Target, a DUF6881 domain-containing protein from Amycolatopsis: MPSYKKVIWHHDYPDQPVLLYSETGDDGYETRKVDLYRDGRQDYADESTSIGTTFLGQEPEPALEEIAADAAFTLFVIDADEFEAVWRSALRSHRPQMSSDEVHG

Starting minibinder: GIRISLESDEVRFYMNFRNPERVKEAVEERLEDYDVTVDIEEDGDDYILTLRASGEVTEEMVEVVLSILLSAYGLRANYEEKEFIELQ

A model of the two together, with the target as the first chain:
């Protein structure tokens, strides 16, 4: 069964994500990821797709206890519904719009 | 970790995680508007991603690759890993 988490990453870099949402498989590897940036950008990745510089982790995720012990992170274990809402929001933010020409042409 | 060797028109990133070809593809896609080539080679237990520009390698190009690599390391990447970046 996949597991889901939300991690706040405490840092001052302007170009790195501040909220990291992940779906993790039973083997400890991410299967989907959404990165949220200070400017509101929501980049995502899965097995076949990487948006922006967001890329699926290629290392097993640390144990939850290791993440929770790291002062750079604040960890929340979340349910599938919360992750899916964030995932859909990220996909929606990158969805091509219908052309105005086609509607009013 | 991530180590970098920089020349005026070339930068090499040393990495040791799985799927270096997937990382190469992501870098190529993100930098497709730049006049650069991306190569991967094996060096012992490491992989070397080499970015070659027709002009100079810019800080923007380096930052893109670093961001992808940090994301690929995931929660194991931290501020100290970024401080191992050697710029010439």
């Amino acid at each position: 069964m996949p597991s889901y988490k939300k991690v706040i990453w405490h840092h001052d870099y302007p170009d790195q994500p501040v909220l990291l949402y992940s779906e993790t498989g039973d083997d400890g590897y991410e299967t989907r990821k959404v990165d949220l940036y200070r400017d509101g950008r929501q980049d995502y990745a899965d097995e076949s797709t990487s948006i922006g510089t967001t890329f699926l982790g290629q290392e097993p995720e640390p144990a939850l206890e290791e993440i929770a012990a790291d002062a750079a992170f604040t960890l929340f274990v979340i349910d599938a519904d919360e992750f899916e809402a964030v995932w859909r929001s990220a996909l929606r933010s990158h969805r091509p719009q219908m052309s105005s020409d086609e509607v009013h042409g | 970790g991530i180590r970098i060797s920089l020349e005026s028109d070339e930068v090499r990133f040393y990495m040791n995680f799985r799927n270096p070809e997937r990382v190469k593809e992501a870098v190529e896609e993100r930098l497709e508007d730049y006049d650069v080539t991306v190569d991967i080679e094996e060096d012992g237990d490491d992989y070397i991603l080499t970015l070659r520009a027709s002009g100079e390698v810019t800080e923007e190009m380096v930052e893109v690759v670093l961001s992808i690599l940090l994301s690929a390391y995931g929660l194991r990447a931290n501020y100290e890993e970024k401080e191992f970046i050697e710029l010439q």

All structures and outcomes below were computed, and none was confirmed by experiment.

## Mutant 1

Binder arginine 30, which lay against target Gly52 from helix 1, was changed to asparagine. Predicted affinity was classed as improved, and this mutant became the running best. Asn30 hydrogen-bonded to the Gly52 backbone, suggesting that a short amide suited this loop. Elsewhere, binder Asn78 gained contact with target Trp9.

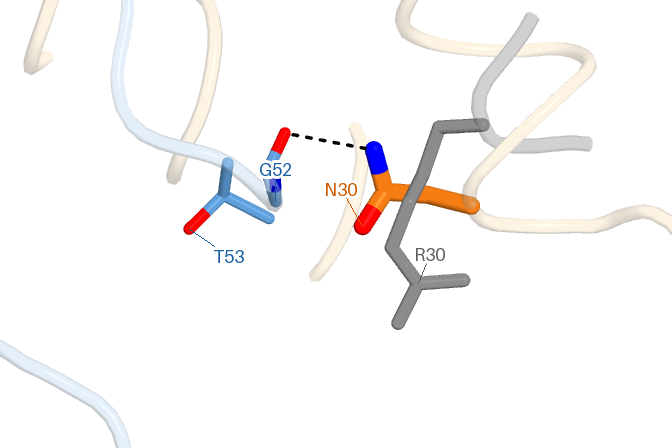
Arginine 30 (gray, old) to asparagine (orange, new), with target Gly52 and Thr53 (blue). The close-ups each come from a single predicted structure, whose polar contacts are dashed; the text counts only contacts that most of the models share.

## Mutant 2

Binder glutamate 29, which grazed target Ser50, was changed to leucine. The substitution made predicted binding essentially no different and was not kept. Leu29 had no lasting target contact, so its hydrophobic side chain probably found nothing to cover.

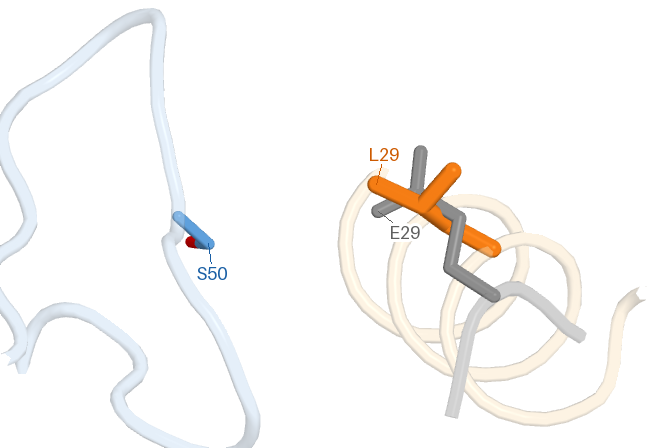
Glutamate 29 to leucine, with target Ser50.

## Mutant 3

Binder arginine 22 was changed to threonine. The arginine had hydrogen-bonded to target Ser50 and the Glu47 backbone and rested on Phe55. Relative to the running best, the mutant was predicted to be a poorer binder. Thr22 only brushed target Phe55 and Gln58, and was presumably too short to reach the former hydrogen-bond partners.

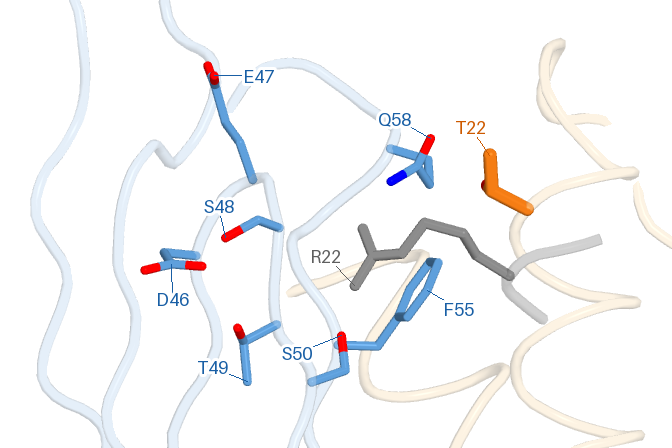
Arginine 22 to threonine, with target Glu47, Ser50, Phe55 and Gln58.

## Mutant 4

In binder helix 2, serine 67, isoleucine 68 and serine 71 were each changed to tyrosine. Ser67 had contacted target Gln16 and Thr53, Ile68 had lain against target Thr53 and Phe55, and Ser71 had hydrogen-bonded to target Lys33 and the Phe55 backbone. The prediction marked the combination as strongly affinity-reducing. No reliable binding arrangement emerged. The rings may have overcrowded a close-fitting surface, though no single substitution could be blamed from this mutant.

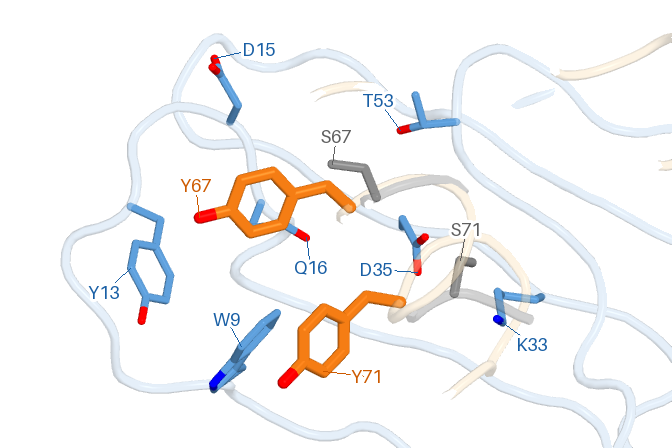
Serines 67 and 71 to tyrosine, overlaid on the earlier pose, with target Gln16, Lys33 and Thr53.

## Mutant 5

Binder alanine 72, which touched target Phe55 and shared a backbone hydrogen bond with Gln58, was changed to valine. Introduced into the binder, valine compromised the computed affinity. Val72 kept the hydrogen bond but leaned on target Gln58 instead of Phe55, from which binder Arg22 and Val23 also withdrew. The branched side chain may have wedged the surfaces apart.

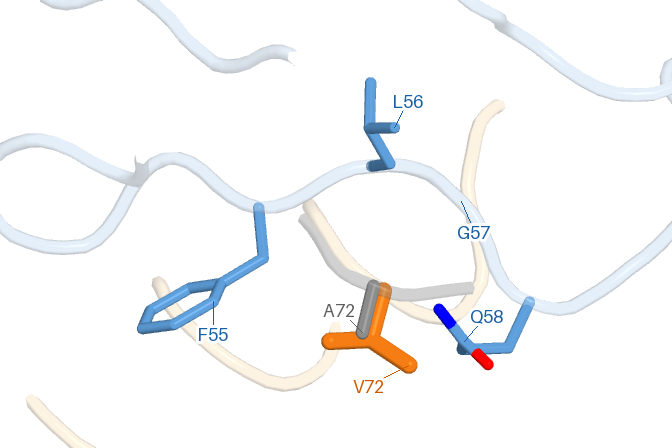
Alanine 72 to valine, with target Phe55 and Gln58.

## Mutant 6

Binder isoleucine 68, seated against target Thr53 and Phe55, was changed to tyrosine alone. Predicted affinity was classed as severely compromised. Tyr68 kept the same partners, so the contacts did not explain the loss, although a large ring might fit poorly in space suited to isoleucine.

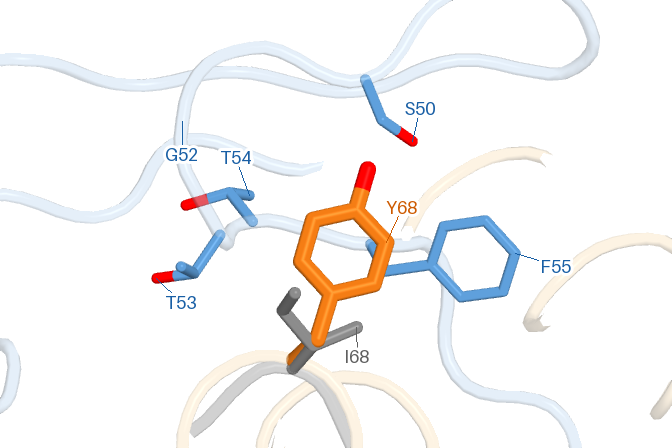
Isoleucine 68 to tyrosine, with target Thr53 and Phe55.

## Mutant 7

Binder glutamate 29, in marginal contact with target Ser50, was changed to tryptophan. This left modelled binding about the same and was not retained. Like leucine, tryptophan formed no persistent contact, suggesting that the position lay outside the working interface.

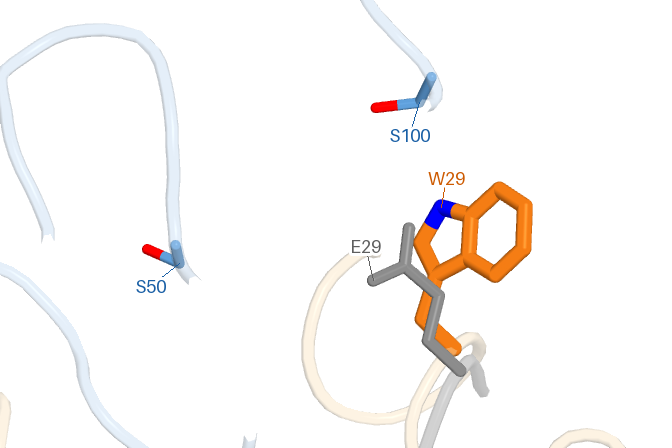
Glutamate 29 to tryptophan, with target Ser50 and Ser100.

## Mutant 8

Binder serine 67, which hydrogen-bonded to target Gln16 and touched Thr53, was changed to aspartate. The mutant was predicted to be roughly equivalent to the running best, which stayed in place. Asp67 preserved both interactions, so either small polar side chain apparently served.

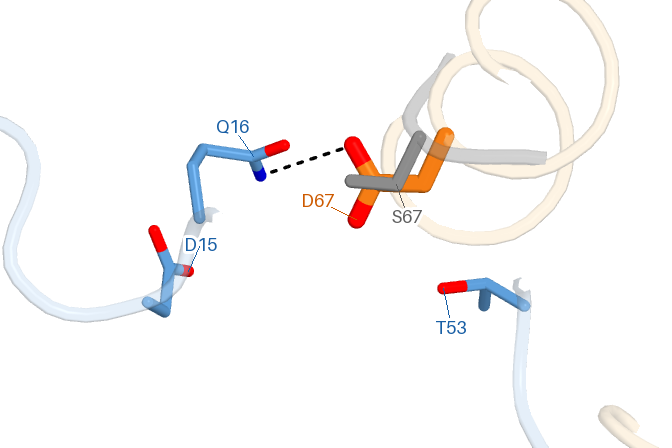
Serine 67 to aspartate, with target Asp15, Gln16 and Thr53.

## Mutant 9

Binder isoleucine 68, in contact with target Thr53 and Phe55, was changed to phenylalanine. The substitution was computed to be affinity-reducing. Phe68 met the same residues, but binder Ser71 lost its packing against target Phe55. Together with the larger loss for tyrosine, this suggested that aromatic bulk was unwelcome and a hydroxyl added to the cost.

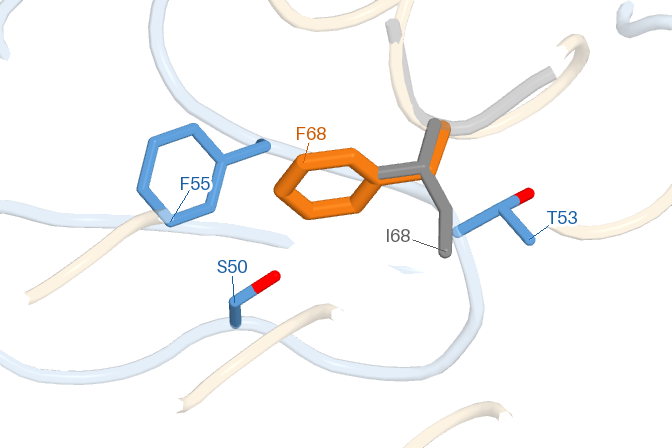
Isoleucine 68 to phenylalanine, with target Ser50, Thr53 and Phe55.

## Mutant 10

Binder asparagine 19, a loop residue hydrogen-bonded to target Gln58, was changed to serine. In the prediction, the mutant performed like the running best, and it was not adopted. Ser19 bonded to Gln58 through both side chain and backbone, probably replacing what asparagine had supplied.

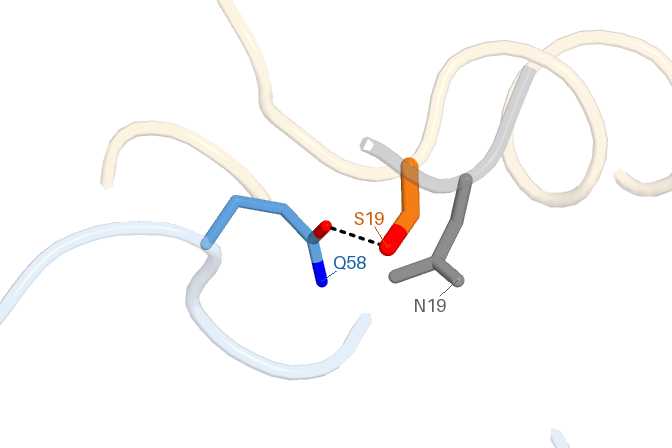
Asparagine 19 to serine, with target Gln58.

## Mutant 11

In binder helix 3, asparagine 78, which rested on target Trp9 and Phe73, was changed to leucine. Introducing leucine improved the expected affinity, giving a new running best. Leu78 met the same rings, and binder Tyr79 gained contact with target Phe73. A nonpolar side chain likely suited this aromatic patch better than an amide, which is costly to withdraw from water.

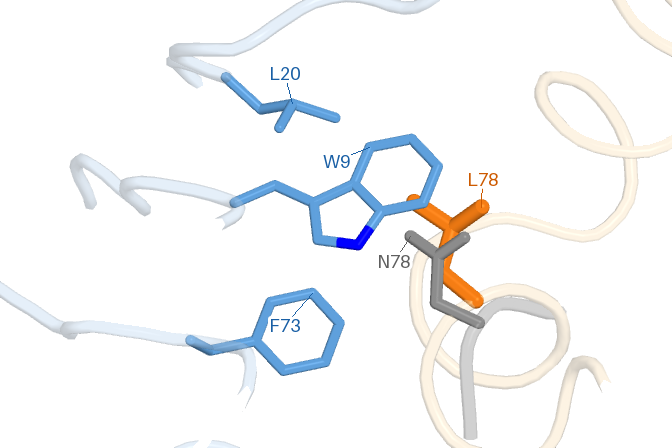
Asparagine 78 to leucine, with target Trp9, Leu20 and Phe73.

## Mutant 12

Binder lysine 82, which had no stable target contact in the running best, was changed to isoleucine. Predicted affinity was classed as compromised. Ile82 also stayed clear of the target, and the contacts offered no explanation.

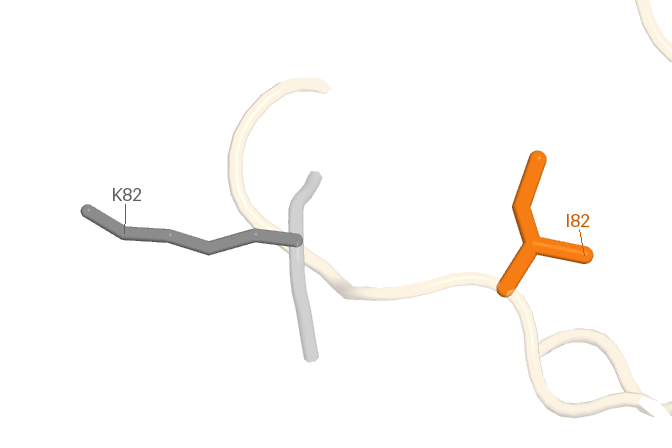
Lysine 82 to isoleucine, with the old binder overlaid on the new pose and no target residue near enough to draw.

## Mutant 13

Binder valine 64, which skimmed target Thr53, was changed to isoleucine. This made no appreciable difference to predicted binding, and valine was retained. Ile64 touched Thr53 just as lightly, so the extra carbon apparently added little packing.

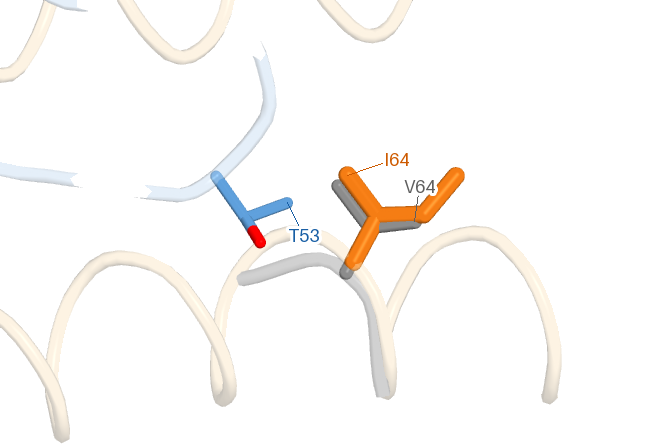
Valine 64 to isoleucine, with target Thr53.

## Mutant 14

The binder received valine 11 to leucine, leucine 75 to isoleucine and tyrosine 79 to methionine. Val11 had lacked a regular target partner, Leu75 had touched target Pro62, Ile67 and Phe73, and Tyr79 had touched target Asp70 and Phe73. The mutant was predicted to be a better binder than the running best and replaced it.

Ile75 additionally reached target Val7 and Leu20, Met79 lay against target Glu66 and Phe73, and Leu11 remained off the interface. Binder Ile85 also gained contact with target Trp9 and Tyr13. Fuller coverage of the hydrophobic patch was a plausible cause, but no substitution was tested alone.

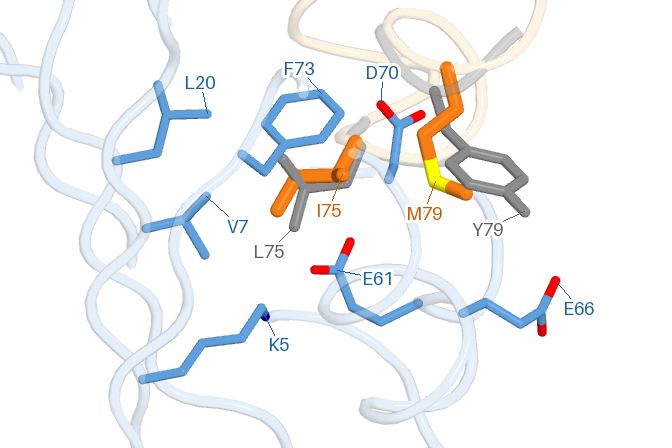
Leucine 75 to isoleucine and tyrosine 79 to methionine, with target Val7, Leu20, Glu66 and Phe73.

## Mutant 15

The binder received arginine 22 to tyrosine, alanine 72 to methionine and glutamate 86 to proline. Arg22 had engaged target Glu47, Ser48, Ser50 and Phe55, Ala72 had met target Phe55 and Gln58, and the Glu86 backbone had hydrogen-bonded to target Tyr13. The prediction marked the set as affinity-reducing.

Tyr22 bonded to target Ser50 and the Leu56 backbone but not to Glu47. Met72 kept alanine's partners, while Pro86 lost hold of target Tyr13. Lost hydrogen bonds or added bulk could have contributed, and their effects could not be separated here.

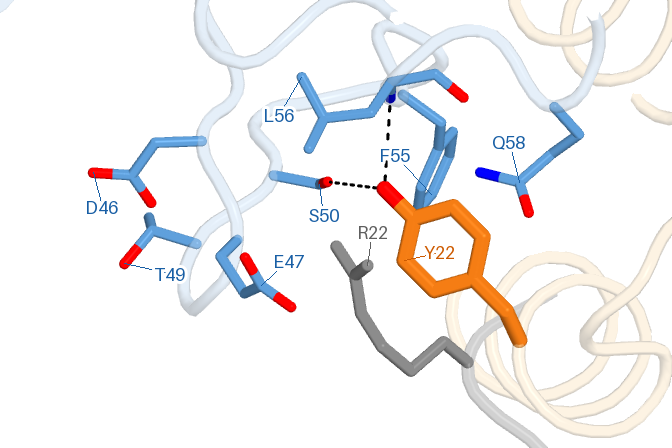
Arginine 22 to tyrosine, with target Glu47, Ser50, Phe55 and Leu56.

## Mutant 16

Binder arginine 76, which lay on target Pro62 and formed a salt bridge with Glu66, was changed to tyrosine. The mutant underperformed the running best in predicted binding. Tyr76 retained only the Pro62 contact, and binder Glu86 lost its bond to target Tyr13. Removing the positive charge beside an acidic residue probably contributed.

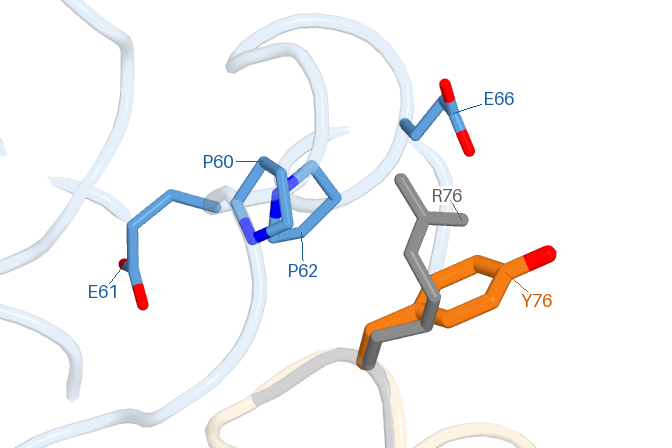
Arginine 76 to tyrosine, with target Pro62 and Glu66.

## Mutant 17

The binder received arginine 22 to histidine, alanine 72 to valine and tyrosine 73 to glutamate. Arg22 had bonded to target Glu47 and Ser50, Ala72 had met target Phe55 and Gln58, and Tyr73 had rested on target Glu59. Introduced together, the substitutions greatly compromised the modelled affinity.

His22 and Glu73 made only glancing contacts, while Val72 kept its backbone bond. Lost hydrogen bonds, crowding and repulsion between binder Glu73 and target Glu59 may all have played a part.

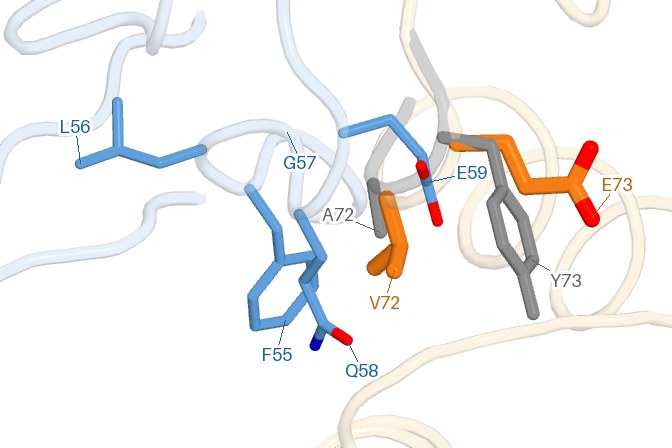
Alanine 72 to valine and tyrosine 73 to glutamate, with target Phe55, Gln58 and Glu59.

## Mutant 18

Binder alanine 72, set against target Phe55 and Gln58, was changed to methionine alone. Predicted affinity was classed as severely compromised. Met72 kept those partners, but binder Arg22, Val23 and Asn30 lost packing against target Ser48, Phe55 and Gly52, respectively. As with valine, extra bulk seemed to loosen helix 1 from the target. The smaller loss in mutant 15 suggested that its other substitutions had partly compensated.

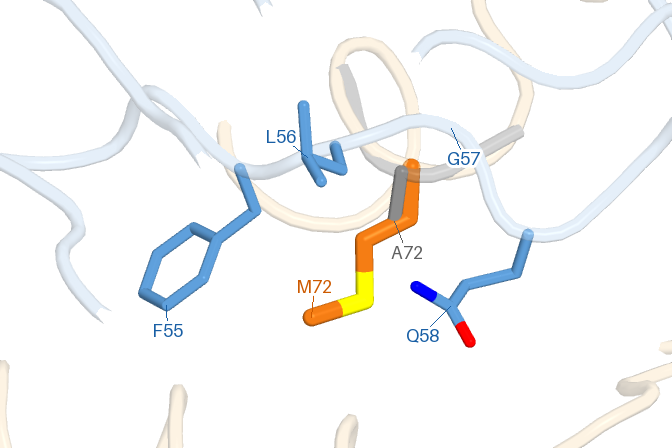
Alanine 72 to methionine, with target Phe55 and Gln58.

## Overall best design

Mutant 14 was the best design and was predicted to bind far better than the start. It carried valine 11 to leucine, arginine 30 to asparagine, leucine 75 to isoleucine, asparagine 78 to leucine and tyrosine 79 to methionine.

Final sequence: GIRISLESDELRFYMNFRNPERVKEAVEENLEDYDVTVDIEEDGDDYILTLRASGEVTEEMVEVVLSILLSAYGIRALMEEKEFIELQ

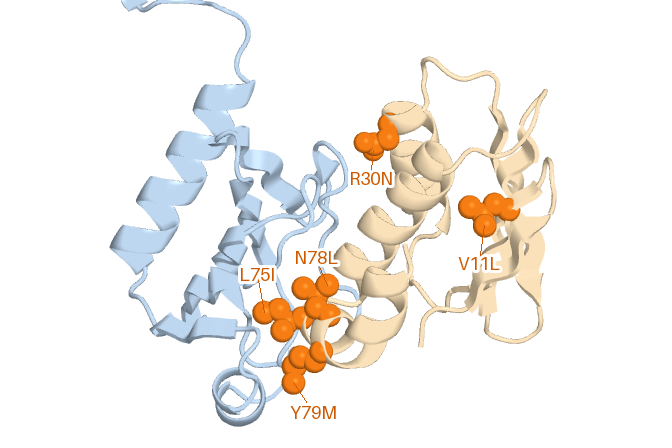
The final complex, with the target pale blue, the binder pale orange and the substituted side chains as orange spheres.

Around target Phe55, the predictions favored a close fit supported by hydrogen bonds. On the binder, this meant a long arginine at 22, asparagine at 30, serine or aspartate at 67, isoleucine at 68 and a small alanine at 72, with Ser71 bonding to target Lys33. Over the target's hydrophobic patch of Val7, Trp9, Leu20 and Phe73, they favored nonpolar binder residues: Leu78, along with Ile75 and Met79, which were assessed only in combination. Beside that patch, they favored the positive charge of binder Arg76 facing target Glu66.

Substitutions at binder positions 19, 29 and 64 offered no predicted gain. The predictions argued against aromatic rings at 68, larger side chains at 72, and replacing Arg22, Arg76 or, for unexplained reasons, Lys82.